# Designing a minibinder for the ferric uptake regulation protein

The target is the bacterial ferric uptake regulation protein.

Target sequence: MNKSCFDELIEELRGKGFRITTLRKAIIEELDVARKPLSAAEIAELLKRRNLEPHKTSVYRELGFMLEQGIINKLPFGEKQDRFEIAAMDHHHHAVCQSCGEVEDIDCTDDIRRIEEMLGAQDFKVNYHLIEFFGLCKNCR

Starting binder sequence: PRNPNGLYNLHIRVRLEERDGREVYVISVRLDDEVEEAVVPASSSWDEIMEAIMRLARRAVAAQ

Computed backbone of the complex, before any changes:
Amino acid sequence: MNKSCFDELIEELRGKGFRITTLRKAIIEELDVARKPLSAAEIAELLKRRNLEPHKTSVYRELGFMLEQGIINKLPFGEKQDRFEIAAMDHHHHAVCQSCGEVEDIDCTDDIRRIEEMLGAQDFKVNYHLIEFFGLCKNCR
Amino acid sequence: PRNPNGLYNLHIRVRLEERDGREVYVISVRLDDEVEEAVVPASSSWDEIMEAIMRLARRAVAAQ
């Protein structure tokens, strides 16, 4: 995609008067590039590869800020670690190749809406959904 | 619902696996802490997979 969520989010934050620190920019960039949810530990490891070694509390503070601004979602799927992804991302429906790791978007919006409506009718309002398919892409079959 | 706010996170996974020499989809549906799983043949249609997911979602609700 020629115009990423990264550029749009940076412009939004600047428009609100927030400073775009090196750490803030790097975290948003890694979340945008990953195209899948990341834990704080995964984010920290990716930042280390960029020669940024922020204190763990600084990473959590930035994630808290981004949650407060509504630009990321926290995904507590009962796993031991919270994971985060960009909220405005259009790709919450992922197909992942088990061989090469290539990620594609899958359009199952209508199917998921039907499931969420059934849950809502039973007073289970969906805050966040993630749908993942793991198989083999055309190149790896 | 057991969540005080009534807000839940839904995670659905469909994984291609080989079991007993046959390709299958292992389907899991998580509603917060409750996980339900089923196995269907990899030859299953999209509609059959989605119906299995719906069935698992209902089971996850019942397990709350």

None of these binders has been made or tested, so every structure and binding effect is a computed prediction.

## The binder's first strand and its neighbours

Round 1: What follows from H to F at position 11, V to P at 14 and L to I at 31?

Prediction: Predicted binding is weaker than for the starting design, which remains the incumbent. Binder F11 adds packing against target P76 and Y128 but gives up a hydrogen bond to E132, and binder I31 loses target L119. Proline has no backbone NH to donate, and position 14 loses its backbone bond to target E132. That may hurt strand pairing, though no replacement is isolated.

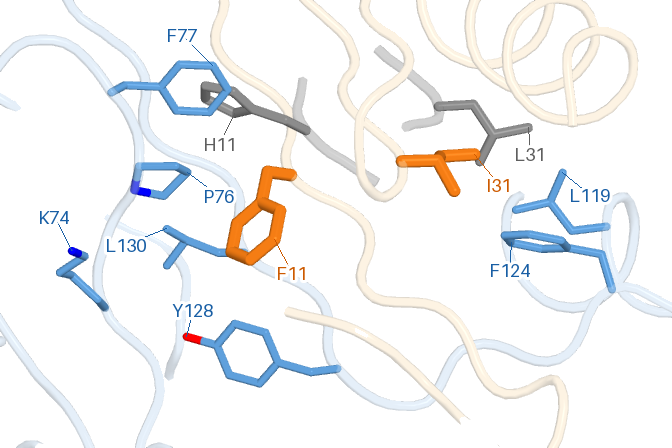
H to F at 11 and L to I at 31 near target F77, Y128 and F124, with old side chains gray, new ones orange and target residues blue. Throughout, dashed lines are the polar contacts of just the one model drawn; the discussion ignores those that don't recur across predictions.

Round 2: What about P to A at position 1, R to F at 13 and L to Y at 31?

Prediction: The predicted effect is strongly negative. In the incumbent, binder R13 forms a salt bridge with target E132, which phenylalanine cannot do, and binder L31 rests on target L119 and F124. The variant cannot be placed reliably, so its contacts offer no explanation.

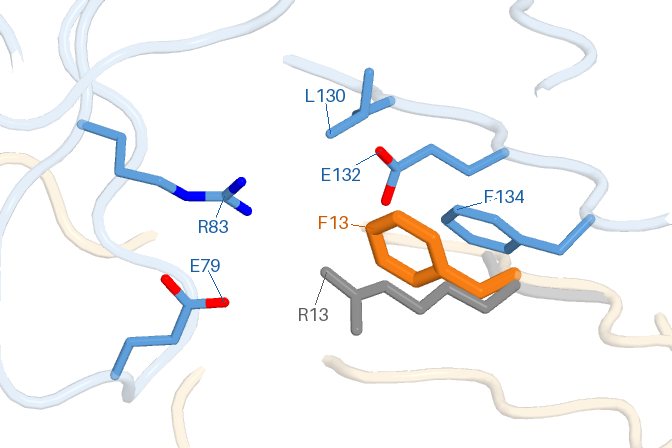
R to F at 13 near target E132 and F134, with the variant laid onto the earlier design's pose.

Round 3: How do P to R at position 1, R to A at 15 and V to I at 61 fare?

Prediction: Predicted affinity decreases. Position 1 makes no lasting contact either way, binder A15 still touches target F134, and binder I61 adds target M118 and L119. Binder R13 loses its salt bridge to target E132, but the cause of the decline is unresolved.

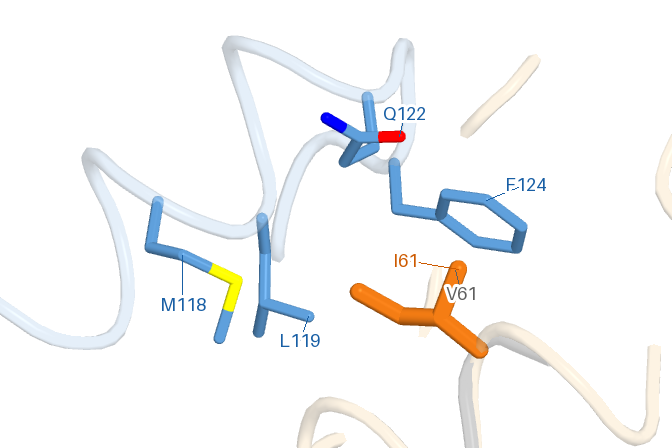
V to I at 61 near target M118, L119 and F124, with the old binder laid onto the new pose.

Round 4: What does L to M at position 31 do alone?

Prediction: The variant is inferior by the score. Binder M31, on the second strand, meets target L119 and F124 just as leucine does. The contacts do not explain the drop; perhaps flexible methionine fits this nonpolar patch less snugly.

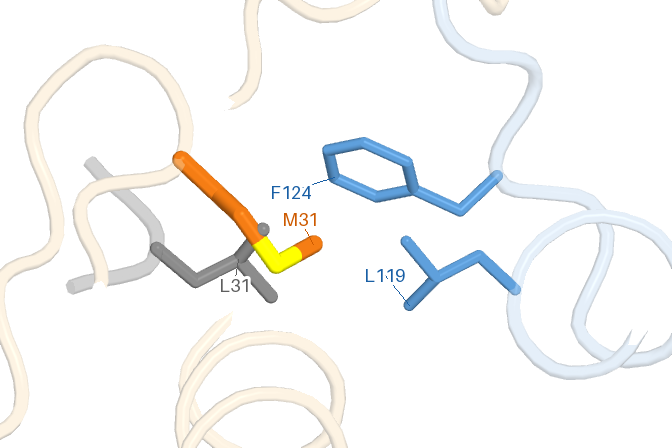
L to M at 31 beside target L119 and F124.

Round 5: What comes of R to F at position 13, R to I at 30 and R to K at 58?

Prediction: Predicted binding is greatly reduced. Binder F13 touches target L75, P76 and E132, without the salt bridge or the F134 contact. Binder I30 trades a hydrogen bond and packing with target F77 for contact with P76, and binder K58 lets go of target M118. Any of these could contribute.

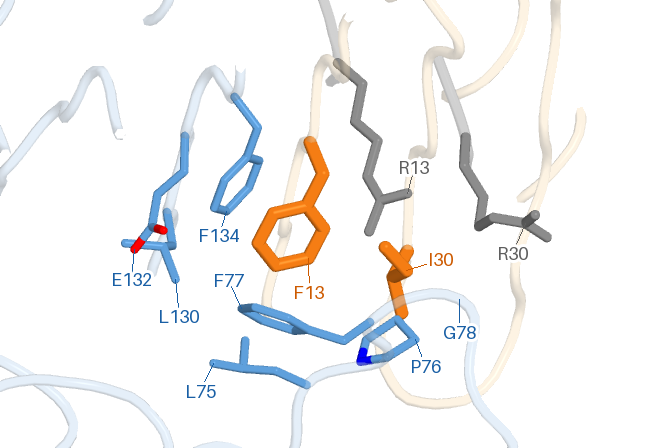
R to F at 13 and R to I at 30 near target P76, F77 and E132.

## Around target F124

Round 6: What happens with Y to K at position 8?

Prediction: Predicted affinity falls. Binder K8, early in the first strand, still touches target F124 but loses tyrosine's backbone hydrogen bond to K125. An aromatic ring probably suits F124 better than a flexible chain that brings positive charge near target K125.

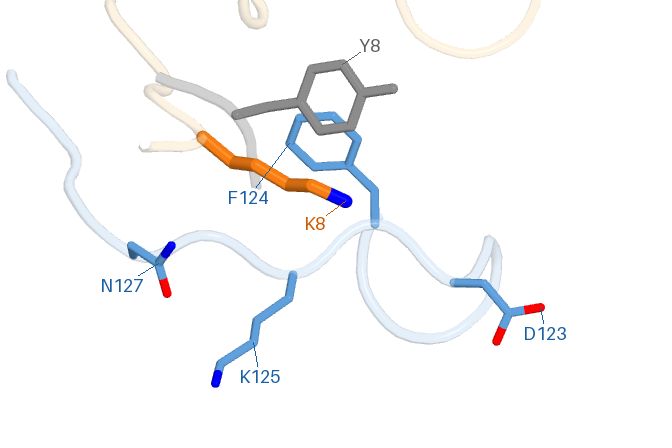
Y to K at 8 near target F124, K125 and N127.

Round 7: What about N to A at position 9, L to F at 31 and V to I at 61?

Prediction: Predicted binding is much weaker. Binder A9 touches target Y128 but loses P76, F77 and the hydrogen bond to N127. Binder F31 keeps only target F124, while I61 shifts from target Q122 and F124 to L119. Binder L10 and I53 also lose contact with the target helix, suggesting that the replacements together disturb the packing.

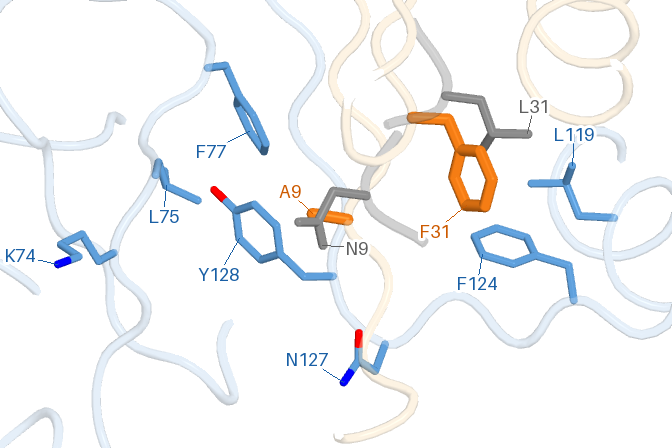
N to A at 9 and L to F at 31 near target N127, Y128 and F124.

Round 8: How does V to I at position 61 perform by itself?

Prediction: The predicted effect is negative. Near the end of the binder's helix, isoleucine keeps target Q122 and F124 and adds M118 and L119. Extra contact need not mean better fit, and the larger side chain may crowd this corner.

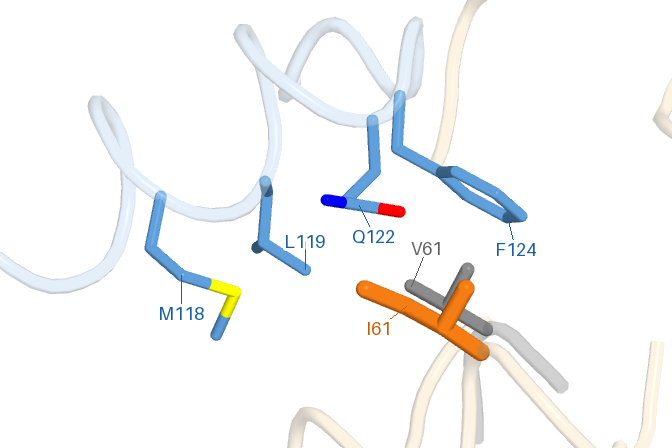
V to I at 61 among target M118, L119, Q122 and F124.

## The target's last strand and adjoining helix

Round 9: What is the effect of L to K at position 16?

Prediction: Predicted affinity decreases sharply. At the end of the binder's first strand, lysine keeps the backbone bond to target F134 but loses the bond to Q98 and packing on G135. Leucine's nonpolar side chain may help seat this end.

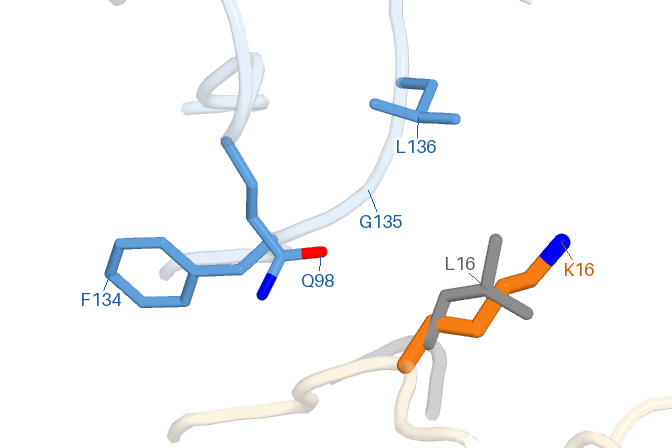
L to K at 16 near target Q98, F134 and G135.

Round 10: What does R to A at position 15 do alone?

Prediction: Predicted binding is reduced. Both binder residues touch target F134, so the contacts give no clear reason. Arginine's long side chain may cover the ring more fully.

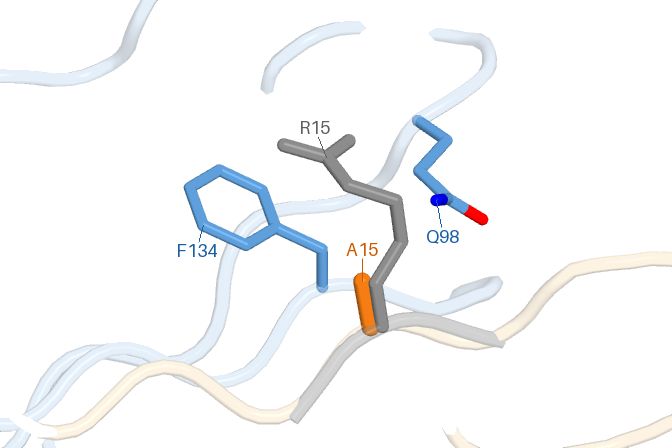
R to A at 15 near target Q98 and F134.

Round 11: And M to V at position 54?

Prediction: This design is inferior by the score. From the binder's helix, M54 lies against target R114, I115 and M118, whereas valine only grazes the last two. Binder L31 also loses target L119. Valine is probably too short to span the gap between the helices.

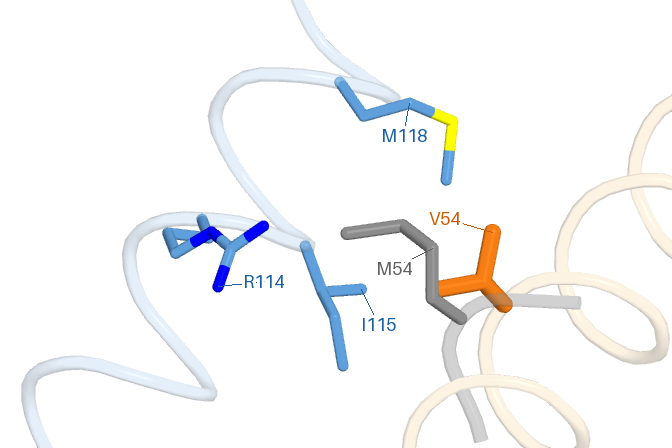
M to V at 54 facing target R114, I115 and M118.

Round 12: What follows from I to V at position 12?

Prediction: The predicted effect is large and negative. Binder V12 keeps the backbone bonds to target L130 and E132 and the packing on I131. These contacts do not account for the loss, though removing a methyl group could leave a cavity.

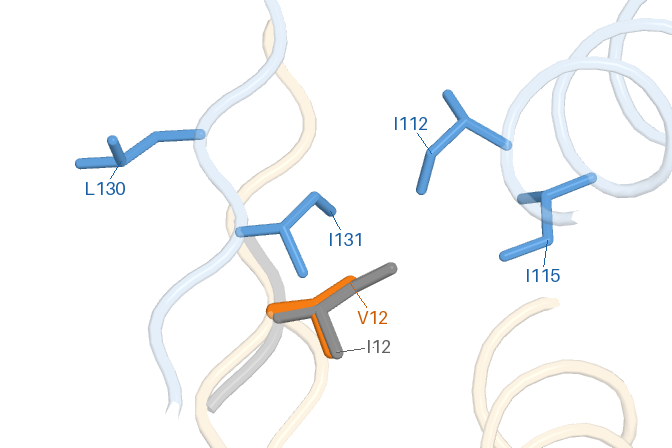
I to V at 12 near target I115, L130 and I131.

## The target loop at P76 and F77

Round 13: What about P to G at position 1, H to F at 11 and V to A at 61?

Prediction: Predicted binding is improved, and all three replacements enter the new incumbent. Binder F11 gives up target L130 and the hydrogen bond to E132, but adds L75, P76 and Y128 to F77, a nonpolar surface that plausibly suits its ring. Binder G1 stays free of the target, and A61 keeps only target F124. The gain comes despite binder R13 losing its salt bridge to target E132, and cannot yet be assigned to one replacement.

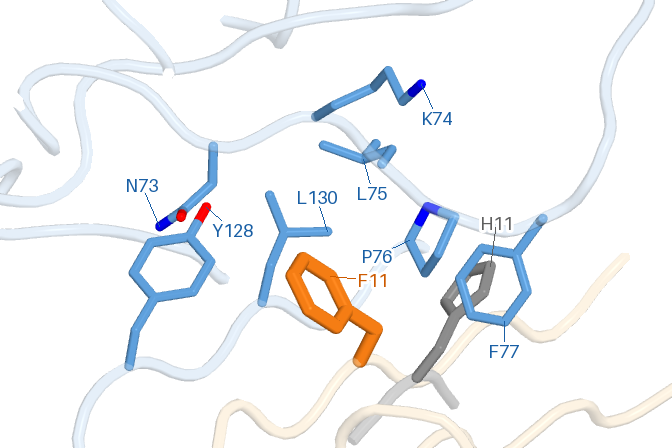
H to F at 11 near target L75, P76, F77 and Y128.

Round 14: What does R to A at position 30 do?

Prediction: Predicted binding is much stronger, so this design becomes the incumbent. Alanine loses arginine's hydrogen bond to the backbone of target P76 but still packs there. Binder V35 now reaches target P76 and F77, and binder N9 bonds to target N73. A small side chain may let the loop settle against the binder's sheet, which the bulkier isoleucine of round 5 might not allow.

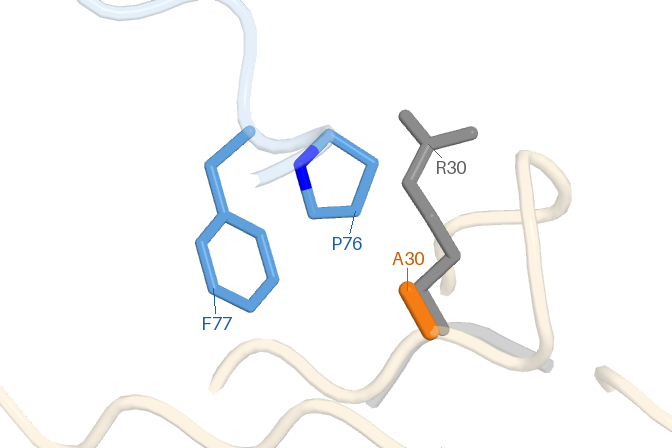
R to A at 30 beside target P76 and F77.

Round 15: What happens with F to H at position 11?

Prediction: Predicted affinity decreases, and the incumbent keeps F11. Histidine touches the same target residues and adds a hydrogen bond to E85, while binder N9 switches from target N73 to N127. This isolated reversal suggests that the site prefers a nonpolar ring, and that F11 contributes in round 13.

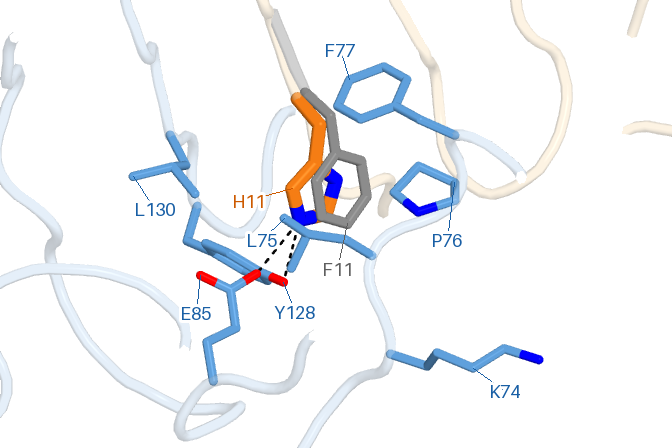
F to H at 11 near target F77, E85 and Y128.

Round 16: And F to L at position 11?

Prediction: Predicted binding is far weaker. Binder L11 loses target Y128, and binder A30 and V35 lose the target loop. Since histidine costs less, ring shape appears to matter beyond hydrophobicity.

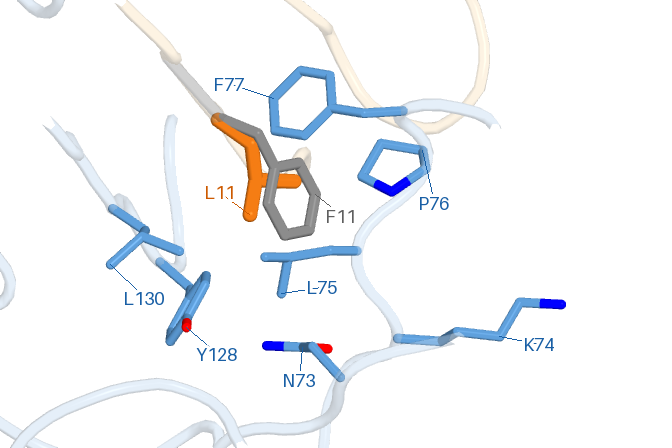
F to L at 11 near target P76, F77 and Y128.

## The whole interface

The best design is that of round 14, carrying G1, F11, A30 and A61. Its predicted binding is much stronger than at the start, and its modelled interface is confident.

Final binder sequence: GRNPNGLYNLFIRVRLEERDGREVYVISVALDDEVEEAVVPASSSWDEIMEAIMRLARRAAAAQ

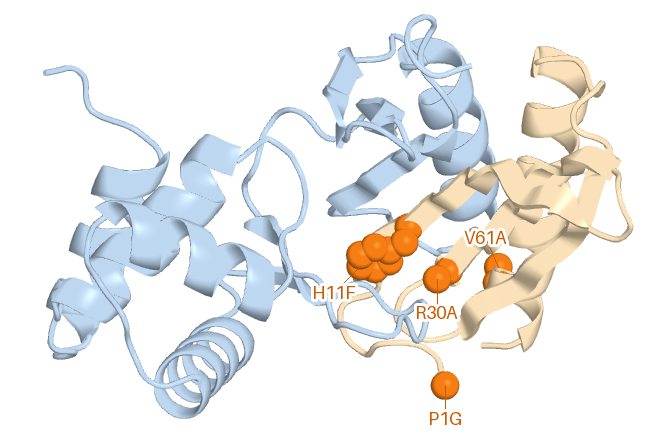
The final complex, with the target pale blue, the binder pale orange and side chains that differ from the start as orange spheres.

The predictions favor a binder strand, positions 8 to 16, whose backbone pairs with the target from K125 to F134. Along it they favor tyrosine at 8, isoleucine at 12, arginine at 15 and leucine at 16. Around target P76 and F77, they favor phenylalanine at binder position 11 and a small alanine at 30. Against the target helix and F124, they favor leucine at binder position 31, a long methionine at 54 and nothing larger than valine at 61.

They disfavor lysine at binder position 8 or 16, shortening 12, 15 or 54, and histidine or leucine at 11. Proline at 14 and phenylalanine at 13 also look risky, though both appear only alongside other replacements.